Mutating a minibinder against a phosphoribulokinase/uridine kinase domain-containing protein

The target was a phosphoribulokinase/uridine kinase domain-containing protein from Mesangiospermae.

Target sequence: MEISSFSKSNTHYFPSPPPSSSSSACRSDSLLLFNRRHFQCRQSYLSTQPIRIKTILRLKSFSPAKNRFKVSSSQSKETPVLEASCIDEIYDALAARLFPTSAMESNPNSKYIVGIAGPPGAGKSTVASEVTRRINKQWPQKASGVGIDAVNPPDFAIVLPMDGFHLFRHQLDKMENSEEAHARRGAPWTFDQELLLKCLRSLRIEGSVYAPSFDHGVGDPIEDDIFVTLQHKLVIVEGNYLLLEEGAWKEVSSVFDEKWFIDIDIDTAMQRVLKRHISTGKPPDVAKWRIDYNDRPNAELINKSKKNADLIIRSVDL

Starting binder: MALTPRERFRQANAALRRLVEKLDPEEQLVFFVIELQYPPDITAEDYVEVYRLAKEHAARLKAARA

All structures and binding effects were predicted from computer models, not measured.

Trial 1 combined P5Y, L29F and Q37W in the binder. L29 had rested against target K142 and V146, and Q37 against target A150, while P5 had no lasting contact. When these mutations were modeled, the complex was greatly destabilized. No reliable binding position emerged, so no single mutation could be blamed, and the starting design remained the parent.

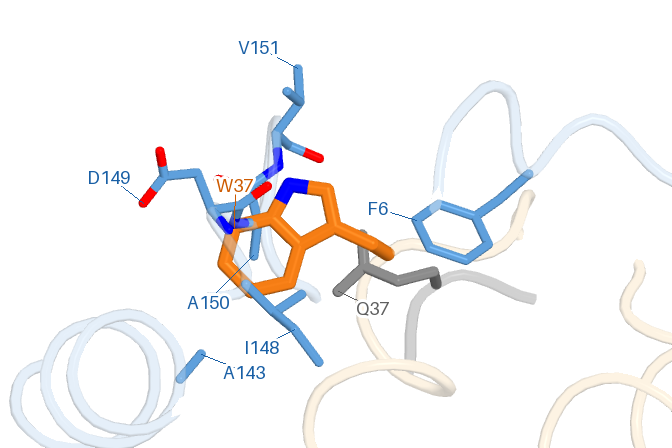
Q37W overlaid on the parent's pose near target I148 and A150, with the old side chain gray, the new one orange and target residues blue. Each close-up shows one of several predicted models, with close polar atoms joined by dashes; a bond that most other predictions lack is treated as absent in the text.

Trial 2 combined N13H, P39Y and R60I. N13 had hydrogen-bonded to the target's I205 backbone and touched its E206, G207 and L230. The P39 backbone had bonded to target Q231, and R60 had no regular partner. Introducing the three sharply decreased predicted affinity. The binder could not be placed with confidence, leaving the cause unresolved.

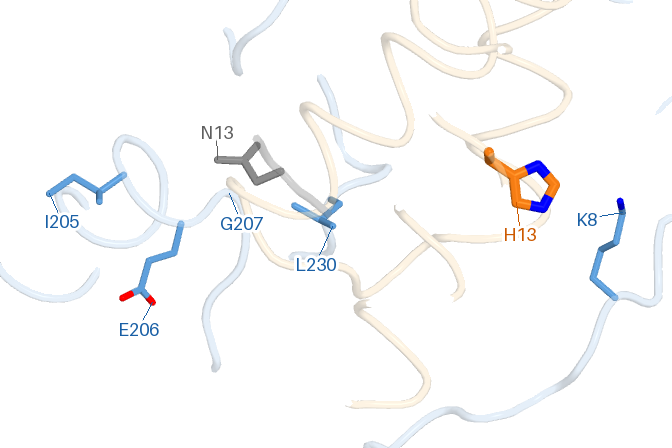
N13H overlaid on the parent's pose near target I205, E206 and L230.

Trial 3 made one change, F9L, where the first helix touched target F14, F227 and L230. The predicted outcome for binding was an improvement, and this variant became the parent. Leucine kept target F227 and L230 but left F14 as the binder shifted. It may have seated better on this hydrophobic patch.

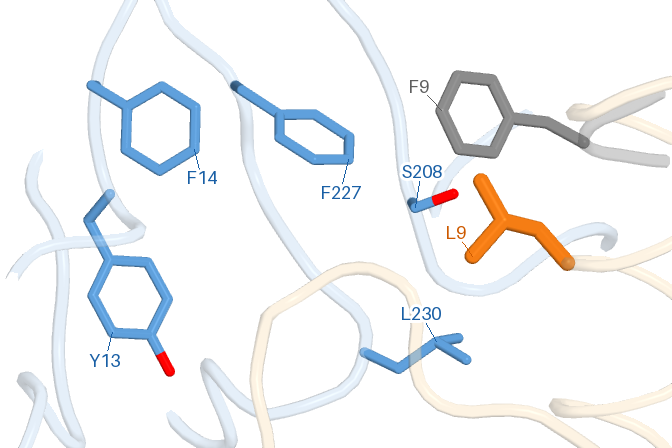
F9L beside target F14, F227 and L230.

Trial 4 combined R17Y, L36S and R60L. R17 had touched target N109 and hydrogen-bonded to the target's R204 backbone, L36 had lain against target W139, F156 and Q231, and R60 had no lasting contact. The modeled complex was strongly destabilized, with no dependable pose. Removing leucine from an aromatic patch could have been costly, but its effect was not isolated.

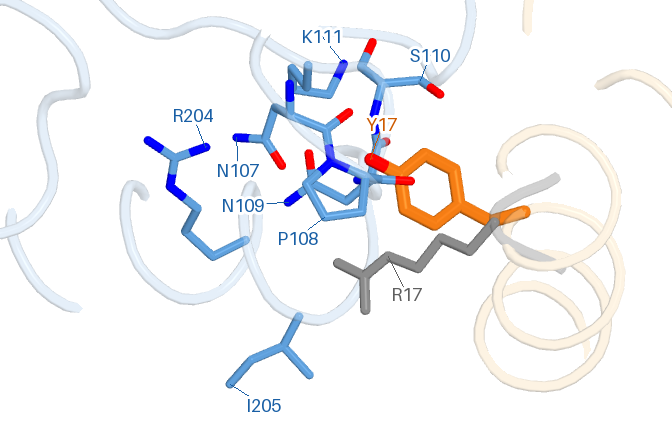
R17Y overlaid on the parent's pose near target N109 and R204.

Trial 5 tested A12E, at a first-helix alanine that only grazed target L230. Introducing it greatly decreased predicted affinity. Glutamate also just grazed that residue, but the binder moved: R6 gained a salt bridge to target E206, while L29, P39 and P40 lost contacts with target I53, Q231 and T229, respectively. A charge beside a hydrophobic side chain was perhaps unfavorable.

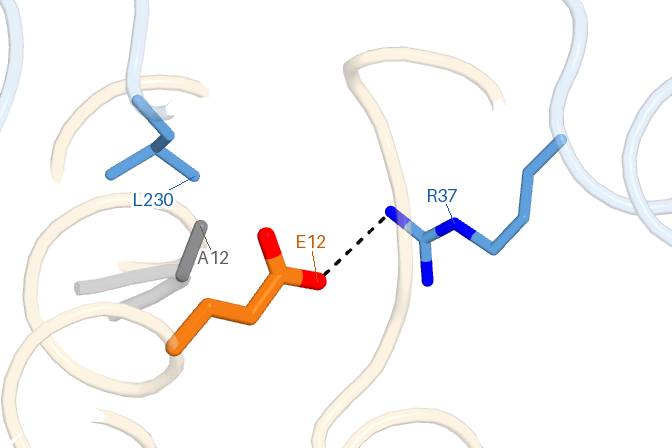
A12E beside target R37 and L230.

Trial 6 changed the second helix with L29D and E35S. L29 had touched target I53, K142 and V146, while E35 had touched target Q231 and formed a salt bridge with target K233. The predicted outcome was essentially no change, and the parent was kept. D29 merely brushed target M104, and the S35 backbone hydrogen-bonded to target Q231. A new salt bridge from R6 to target E206 may have helped offset the losses.

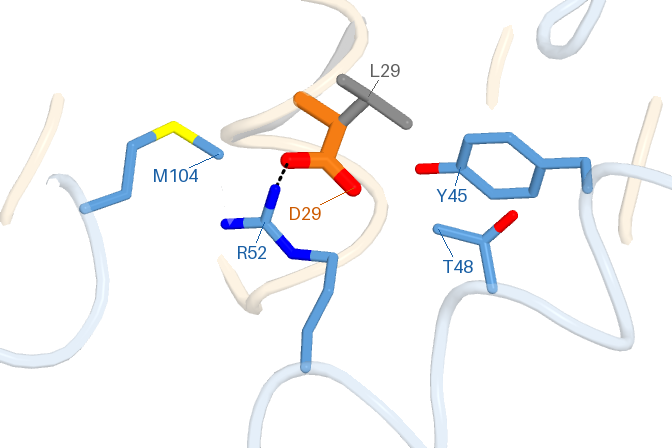
L29D near target M104, with the parent overlaid on the new pose.

Trial 7 tested L9Y, replacing the leucine against target F227 and L230. When it was modeled, the complex was about as stable as before, and leucine stayed. Tyrosine touched only target F227, and R6 again paired with target E206. A large ring thus appeared tolerable here, at least in this parent.

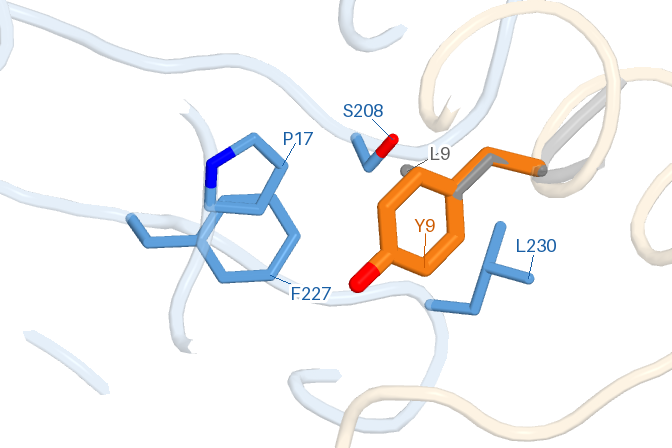
L9Y near target F227 and L230, with the parent overlaid on the new pose.

Trial 8 paired V33F with I34L in the second helix. V33 had contacted target A143, V146 and I148, and I34 target F6 and I148. Introducing the pair increased predicted affinity, and both were carried forward. F33 kept valine's partners and also reached target F99, W139 and K142, while L34 touched only target I148. The ring probably filled a largely hydrophobic pocket more completely, although neither mutation was tested alone.

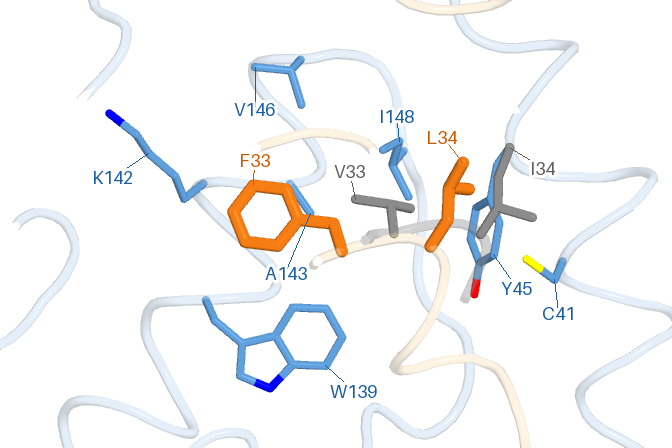
V33F and I34L beside target W139, A143, V146 and I148.

Trial 9 made the change E35M, at the glutamate that touched target Q231 and paired with target K233. The predicted outcome was a steep decline. Methionine still touched target Q231 and bonded to it through the backbone, but the salt bridge was gone. That loss may have mattered, yet trial 6 had tolerated it with serine in a different background, so it was an incomplete explanation.

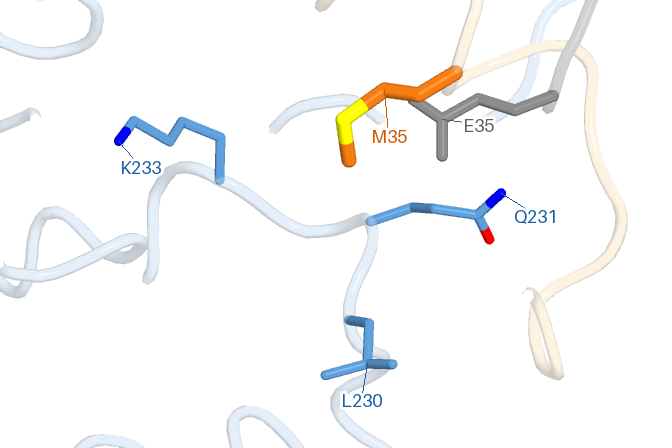
E35M beside target Q231 and K233.

Trial 10 tested L9F, restoring the original residue where leucine contacted target F227 and L230. When it was modeled, the complex was greatly destabilized. F9 kept only target F227, and F33 and L36 lost target F99 and P154, respectively. Since tyrosine had given up target L230 without evident cost, the disturbance to the second helix seemed a likelier cause than ring size alone.

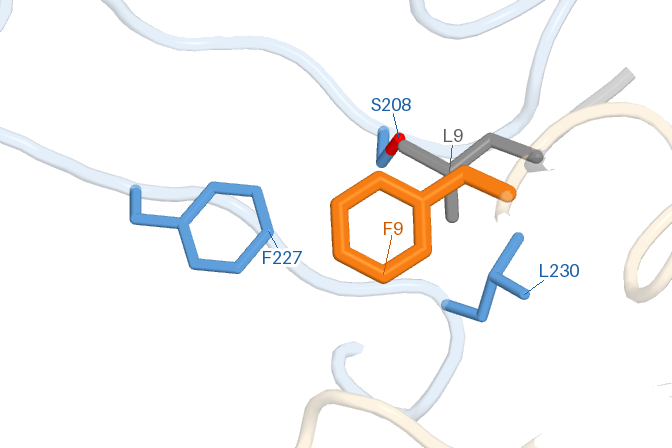
L9F beside target S208, F227 and L230.

Trial 11 combined A2P, F33V and L34I. A2, in a loop, had no lasting contact, F33 had occupied the pocket around target W139, and L34 had touched target I148. Introducing these mutations decreased predicted affinity. P2 found no partner and I34 kept target I148, but V33 lost target F99, W139 and K142. This supported the value of the ring at position 33 without isolating it.

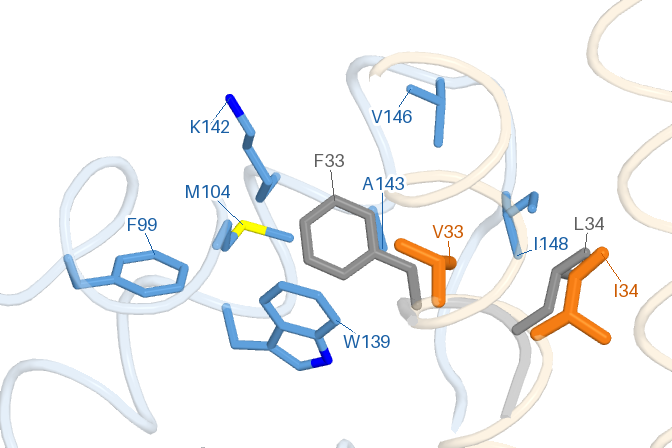
F33V and L34I beside target F99, W139, K142 and I148.

Trial 12 made the change F32W, where the second helix met target M104 and K233. The predicted outcome was little or no change, so phenylalanine stayed. Tryptophan kept both partners and added target A103 and F156, but the broader contact brought no evident benefit.

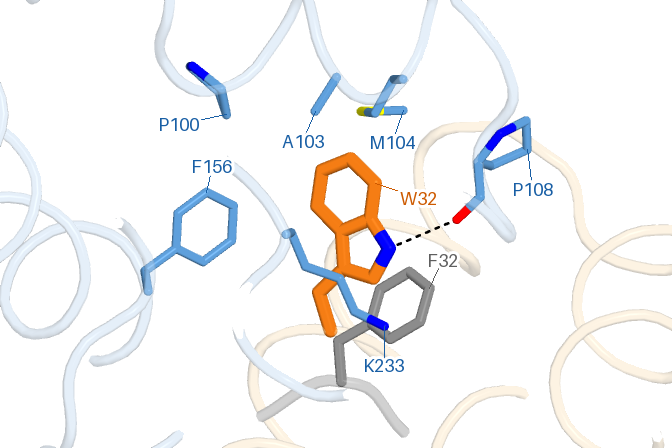
F32W beside target A103, M104, F156 and K233.

Trial 13 tested R65Y, at a third-helix position with no persistent target contact. When it was modeled, the complex was essentially unaffected, and the parent was retained. Tyrosine found no partner either, as expected for a position outside the interface.

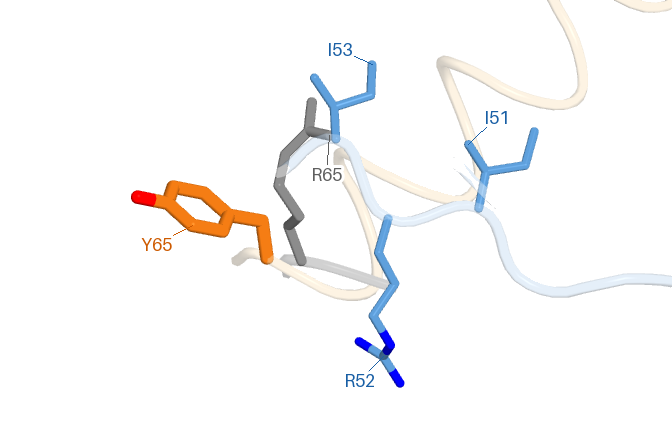
R65Y with target I51, R52 and I53.

Trial 14 combined A14E, Q28R and Y38Q. A14 had no regular partner, Q28 in the second helix had grazed target S106, and the loop backbone at Y38 had hydrogen-bonded to target Q231. Introducing the three increased predicted affinity, giving a new parent. R28 lay along target M104, E105 and S106 and hydrogen-bonded to the E105 backbone. Q38 kept the backbone bond and touched target F39, while E14 stayed unengaged. Arginine's reach plausibly helped, but the credit belonged to the set.

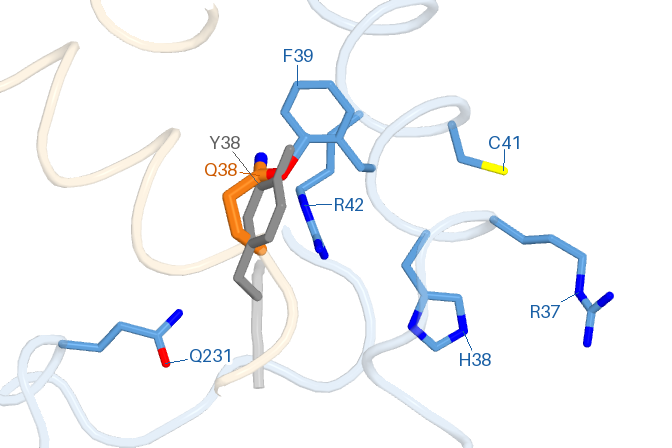
Y38Q beside target F39 and Q231.

Trial 15 made the change L36Y, at the leucine nestled against target W139, P154, F156 and Q231. The predicted outcome was a large decline. Tyrosine hydrogen-bonded to the target's D155 backbone but lost target Q231, and neighboring Q37 lost target A150. The longer, more polar side chain may have fitted poorly despite its new bond.

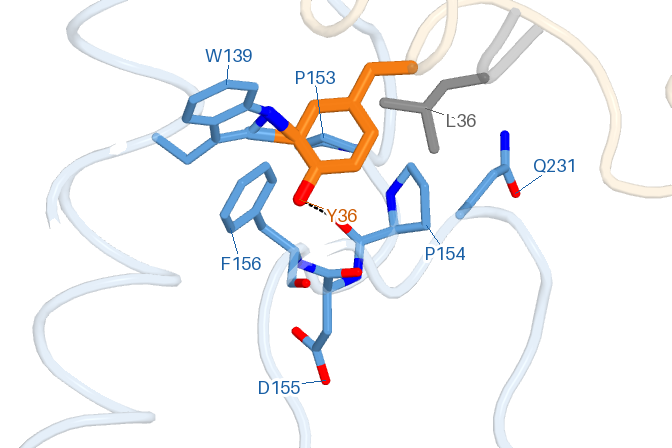
L36Y beside target W139, P154, D155 and F156.

The best design came from trial 14. It carried F9L, A14E, Q28R, V33F, I34L and Y38Q, and was predicted to bind far better than the starting binder.

Final binder: MALTPRERLRQANEALRRLVEKLDPEERLVFFFLELQQPPDITAEDYVEVYRLAKEHAARLKAARA

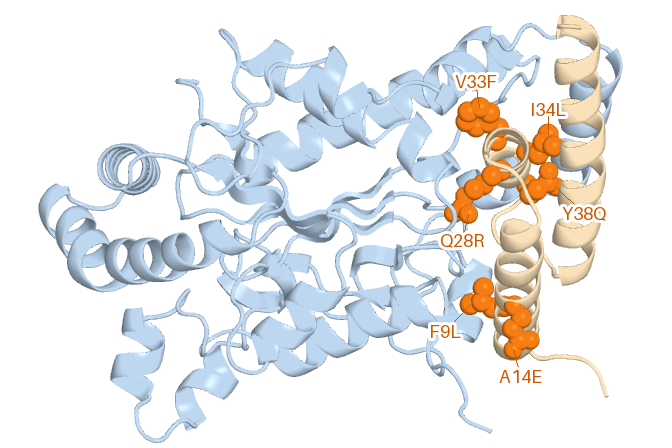
The final complex, with the target pale blue, the binder pale orange and side chains that differ from the start as orange spheres.

Overall, the predictions favored well-fitted hydrophobic side chains: leucine at binder position 9 against target L230, phenylalanine at 33 in the pocket around target W139 together with leucine at 34, and leucine at 36 against target W139, P154 and F156. Around these, the favored design had polar contacts from N13 and R17 to the target backbone near I205, from R28 to the target's E105 backbone, from E35 to target K233, and from the Q38 backbone to target Q231. Of these polar positions, only 35 was mutated alone.

The predictions disfavored phenylalanine at 9, glutamate at 12, methionine at 35, tyrosine at 36 and probably valine at 33. Tryptophan at 32 and tyrosine at 9 or 65 offered no clear gain. On this target, the fit of a side chain appeared to matter more than simply adding bulk or contacts.